# A minibinder for the bacterial DNA-binding protein HU

The target is the bacterial nucleoid DNA-binding protein HU, from the Terrabacteria group.

Target sequence: MVKSFKTKGTNTMEKQIITKKDLIATIAENQNKSKKEVEEIVNAFLEEISSELVADKKINLSSFGIFEISERAARSGINPKTSEIIQIKATKSVKFKVSKSLKDQVNF

Starting minibinder sequence: SDFAAAVDALFIATLYALVAGNVSALESLIDAMDSLIDDIDSSSDDSDEIKALKTTLKATKKVAKKFYKKYKAKGSGSSS

Nothing here is measured; every structure and outcome is a computed prediction.

## Binder helix 1 and its neighbours

Would swapping the reference (the best design so far, initially the starting one) for the Tyr16→Phe, Ala20→Glu mutant improve predicted binding? No, it is a setback. Both substitutions lie in binder helix 1. Position 16 only grazes target Gln31 with either ring, while Glu20 turns a faint contact with target Lys33 into a backbone hydrogen bond. These contacts do not explain the decline.

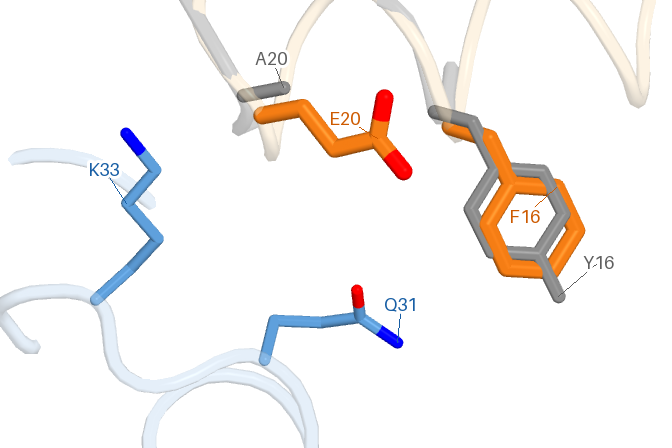
Ala20→Glu and Tyr16→Phe beside target Gln31 and Lys33, with old side chains gray, new ones orange and target residues blue. In every panel, a dashed line is a polar contact in that particular model; a bond that most other predictions lack is treated as absent in the text.

Is predicted binding diminished in the Leu18→Ala mutant? Yes, greatly. In the reference, Leu18 of helix 1 rests against target Ile41; with alanine, the binder cannot be placed reliably. A lone methyl group is probably too short to maintain this hydrophobic contact.

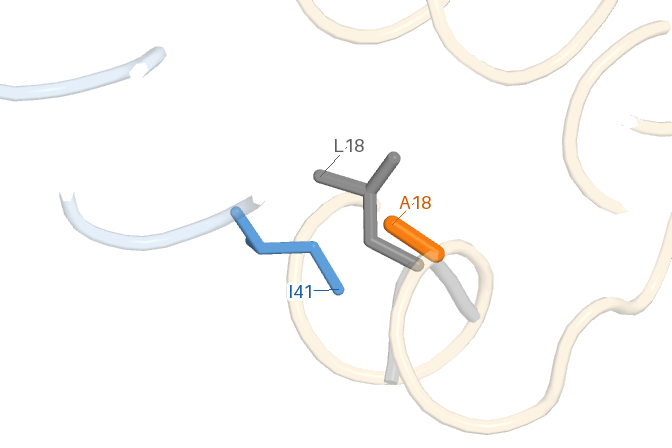
Leu18→Ala beside target Ile41.

After Tyr16→Thr and Leu53→Tyr, is the binder expected to attach better? No, less well. Tyr16 hardly meets target Gln31, whereas Leu53, in binder helix 3, lies against target Asn60. The mutant's position on the target is uncertain, and either substitution could be responsible.

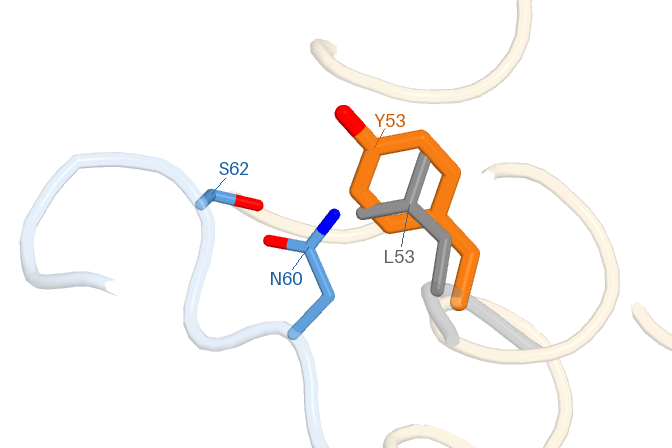
Leu53→Tyr beside target Asn60 and Ser62.

## The target's strand and surrounding surface

Does the Thr56→Ile mutant at least equal the reference in predicted binding? Yes, it roughly matches it. Thr56, in helix 3, touches target Asn60 and hydrogen-bonds to its backbone. Isoleucine lacks the hydroxyl and instead meets target Ile59 and Leu61, so hydrophobic packing may offset the lost bond. The reference keeps threonine.

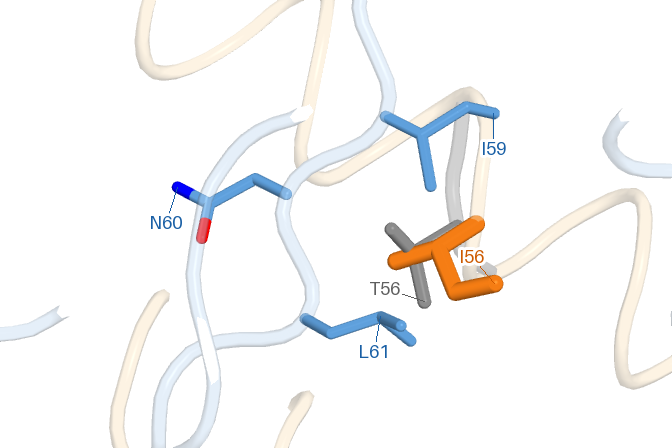
Thr56→Ile beside target Ile59, Asn60 and Leu61.

Would adopting the Asp8→Thr, Ala59→Asn mutant improve modelled binding? No, it is a large setback. Asp8 in helix 1 contacts target Ser62 and hydrogen-bonds to target Ser63, while Ala59 in helix 3 brushes target Glu48. The mutant yields no dependable complex, and the two effects cannot be separated.

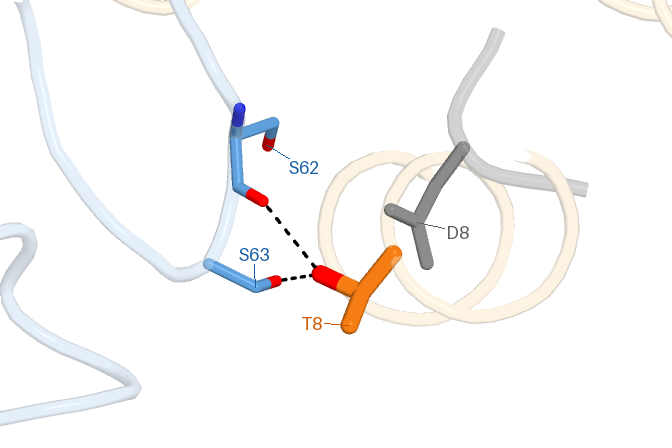
Asp8→Thr beside target Ser62 and Ser63.

Does Thr60→Ile diminish computed binding? No, it enhances it, and this mutant becomes the reference. Either residue at this helix 3 position only skims target Phe45, though binder Thr55 gains a contact with target Lys57. Isoleucine might help seat the helix, but its own contacts do not explain the gain.

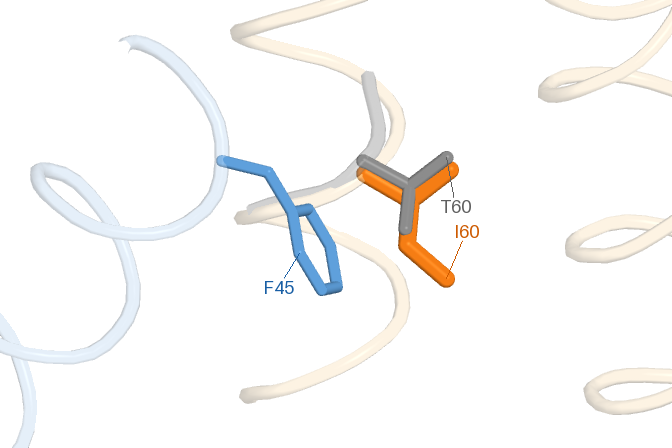
Thr60→Ile beside target Phe45.

With Ala52→Gly, is the binder predicted to attach better than before? No, far less well. Ala52 in helix 3 sits against target Lys58, whereas glycine only grazes target Lys58 and Asn60. Binder Asp8 also loses its packing against target Ser62. Glycine removes a methyl group and tends to loosen helices, and both effects may matter.

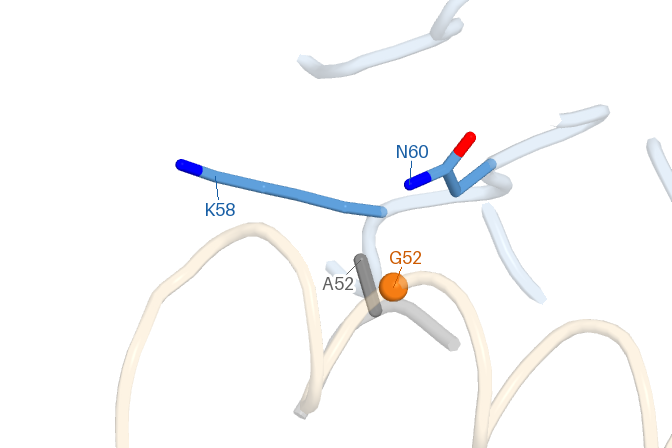
Ala52→Gly beside target Lys58 and Asn60.

If the bar is the reference's predicted binding, does the Leu18→Val, Val19→Asp mutant clear it? No, it falls far short. The original helix 1 residues meet target Ile41 and Gln31, respectively, and the mutant has no well-defined placement. Shortening residue 18 may hurt, as it seems to with alanine, but so may a charge at 19.

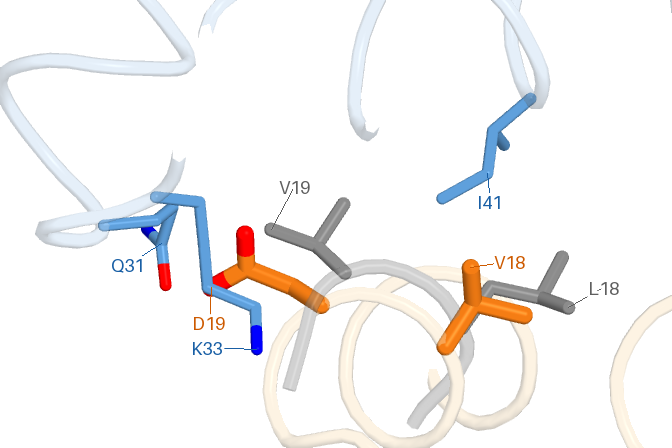
Leu18→Val and Val19→Asp, overlaid on the earlier design's pose, beside target Gln31, Lys33 and Ile41.

Would replacing the reference with the Asp8→Gly, Thr55→Ala mutant improve expected binding? No, it is a major setback. Asp8 normally engages target Ser62 and Ser63, and Thr55 in helix 3 leans on target Glu52 and Lys57. With both trimmed, no reliable binding arrangement emerges, and neither substitution can be singled out.

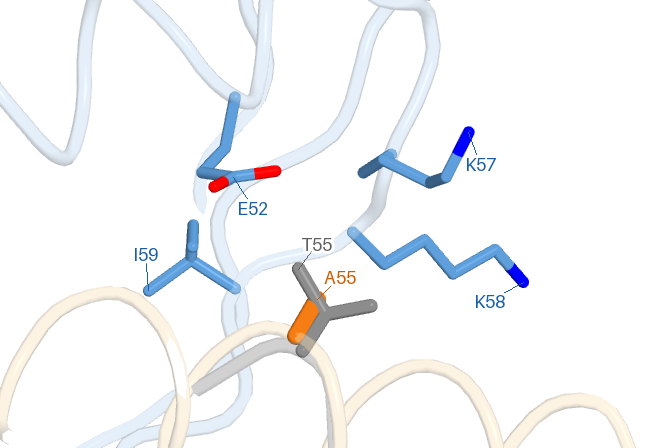
Thr55→Ala beside target Glu52, Lys57, Lys58 and Ile59.

Is modelled binding weakened in the Thr56→Ala mutant? No, it is about the same. Alanine gives up the hydrogen bond to target Asn60 and only brushes target Ile59, Asn60 and Leu61. However, binder Ala52 now packs against that asparagine and forms a backbone-to-backbone hydrogen bond with it, which may compensate. The reference is unchanged.

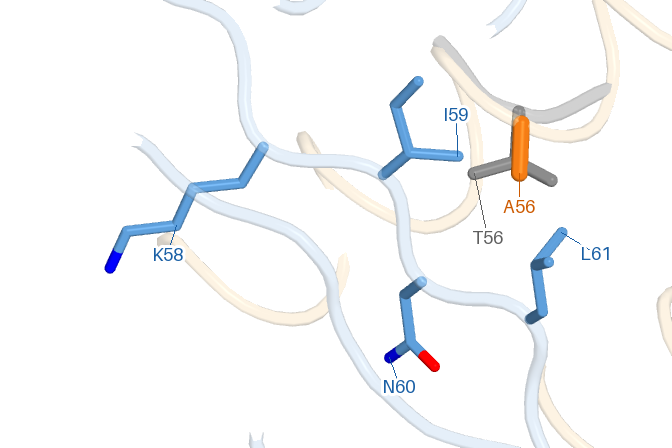
Thr56→Ala beside target Lys58, Ile59, Asn60 and Leu61.

## The end of binder helix 1 and the face of helix 3

After Val19→Leu, is the binder expected to attach better? Yes, and this mutant becomes the reference, retaining Ile60. Leucine keeps valine's contact with target Gln31, reaches target Ile27 and adds a backbone hydrogen bond to target Lys33. Its longer reach and greater preference for helices plausibly outweigh the loss of packing between binder Asp8 and target Ser62.

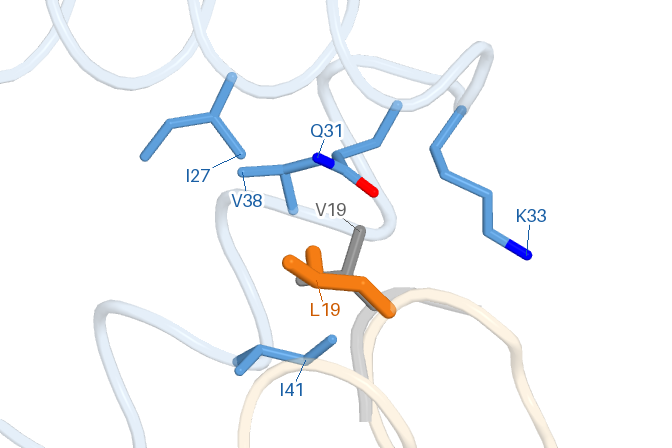
Val19→Leu beside target Ile27, Gln31, Lys33, Val38 and Ile41.

Is the Thr56→Asn, Ala59→His mutant predicted to bind at least as well as the reference? No, it falls well short. In the reference, Thr56 bonds to the backbone of target Asn60, and Ala59 lightly touches target Glu48 and Ile59. The mutant's placement is unresolved. Position 56 tolerates isoleucine and alanine, which casts suspicion on the polar histidine ring, but asparagine is untested alone.

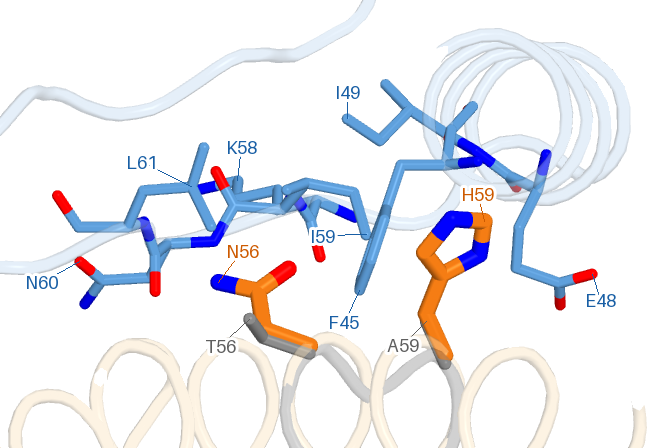
Thr56→Asn and Ala59→His, overlaid on the earlier design's pose, near target Phe45, Glu48, Ile59 and Asn60.

Would switching to the Gly21→Leu mutant improve computed binding? No, it is a step back. Gly21, in the loop after helix 1, skims target Lys33, and leucine adds only a faint touch on target Glu37. Meanwhile, binder Phe11 loses its packing against target Leu61, as does binder Leu19 against target Ile27. Replacing a flexible glycine may shift the neighbouring helix.

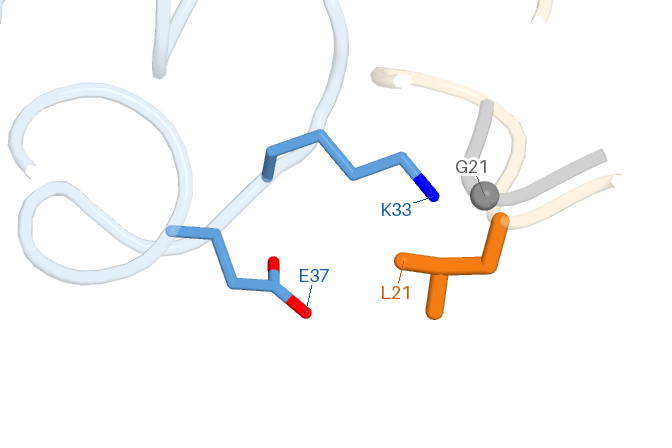
Gly21→Leu beside target Lys33 and Glu37.

Is predicted binding diminished by Val63→Tyr? Yes, sharply. Val63 in helix 3 nestles against target Ala44, Phe45 and Glu48, while the mutant has no trustworthy fit. A site that suits compact valine probably lacks room for tyrosine's ring.

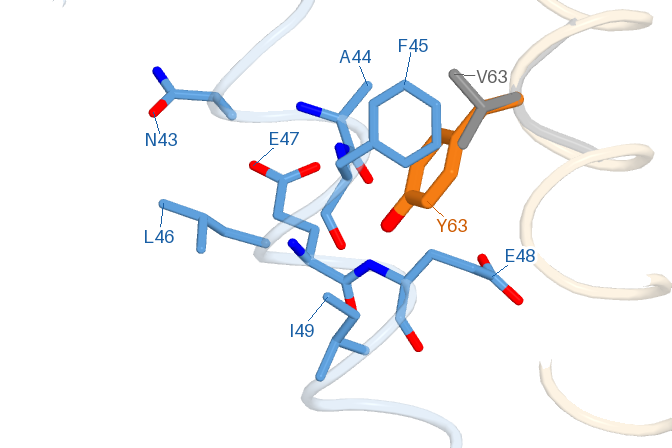
Val63→Tyr, overlaid on the earlier design's pose, near target Ala44, Phe45 and Glu48.

With Thr56→Tyr and Phe67→Arg, is the binder expected to attach better? No, much less well. Thr56 normally meets target Asn60, and Phe67, farther along helix 3, covers target Glu40, Ile41 and Ala44. How the mutant would sit is unclear. Tyrosine may crowd the target's strand, or charged arginine may suit the partly hydrophobic patch poorly.

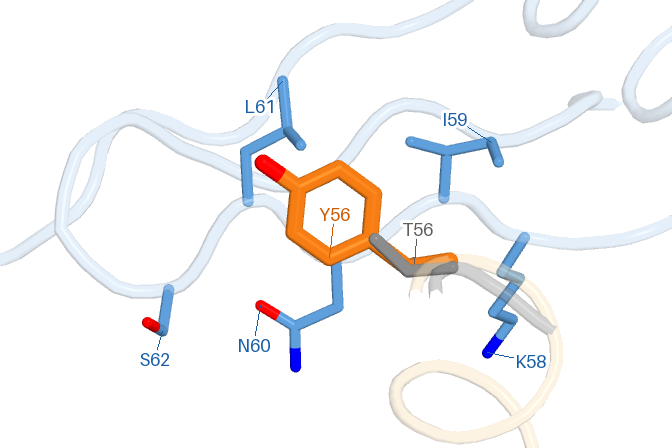
Thr56→Tyr, overlaid on the earlier design's pose, beside target Lys58 through Ser62.

Does the Gly21→Leu, Ala59→Ile mutant meet the reference's standard of predicted binding? Yes, it surpasses it and becomes the reference. Where Ala59 makes only glancing contacts, binder Ile59 presses against target Phe45, Glu48, Ile49, Glu52 and Ile59. Leu21 merely brushes target Glu37, replacing glycine's faint contact with target Lys33.

Binder Ala52 gains packing against target Ile59 and Asn60, plus a backbone-to-backbone hydrogen bond with the latter. Binder Phe11 and Leu19 lose their packing against target Leu61 and Ile27, respectively, and binder Asp48 loses its salt bridge to target Lys58. Because Gly21→Leu alone is a setback against the same reference, the gain most likely comes from isoleucine filling a largely hydrophobic hollow.

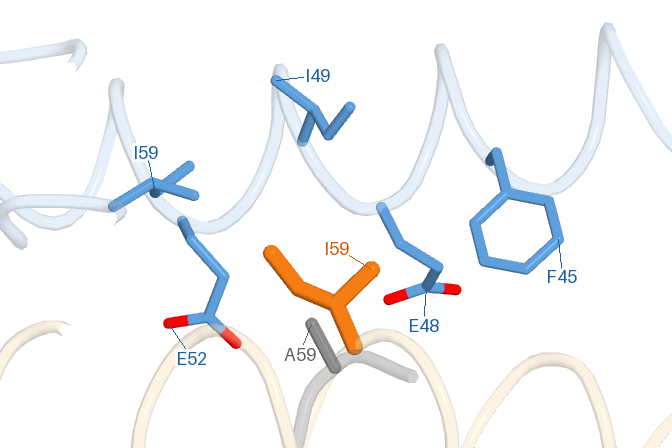
Ala59→Ile beside target Phe45, Glu48, Ile49, Glu52 and Ile59.

## The whole interface

The best design carries Val19→Leu, Gly21→Leu, Ala59→Ile and Thr60→Ile. It is predicted to bind far better than the starting design, and its interface is modelled with confidence.

Final sequence: SDFAAAVDALFIATLYALLALNVSALESLIDAMDSLIDDIDSSSDDSDEIKALKTTLKIIKKVAKKFYKKYKAKGSGSSS

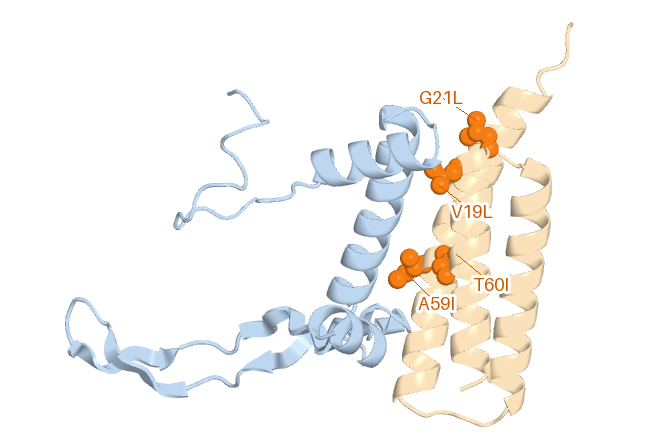
The final complex, with the target pale blue, the binder pale orange and side chains that differ from the start as orange spheres.

The predictions favor a hydrophobic binder face over target Ile41, Ala44, Phe45 and Ile49. Helix 1 supplies Phe11, Leu15 and Leu18, with Leu19 alongside, while helix 3 supplies branched Ile59, compact Val63 and aromatic Phe67. Isoleucine is also preferred to threonine at binder position 60, despite little direct contact.

Around this core, binder Ala52 lies close against the target's strand, Ala4 and Asp8 meet target Ser62, and binder Lys62 and Lys70 form salt bridges with target Glu48 and Glu40, though the value of those bridges is untested. Binder position 56 accepts threonine, isoleucine or alanine about equally.

In the binder, the predictions disfavor shrinking Leu18 to alanine, glycine at 52, a bulky ring at 63 and Leu21 on its own. Polar residues at 59, charges at 19 or 67 and replacement of Asp8 also warrant caution, although that evidence comes only from paired substitutions.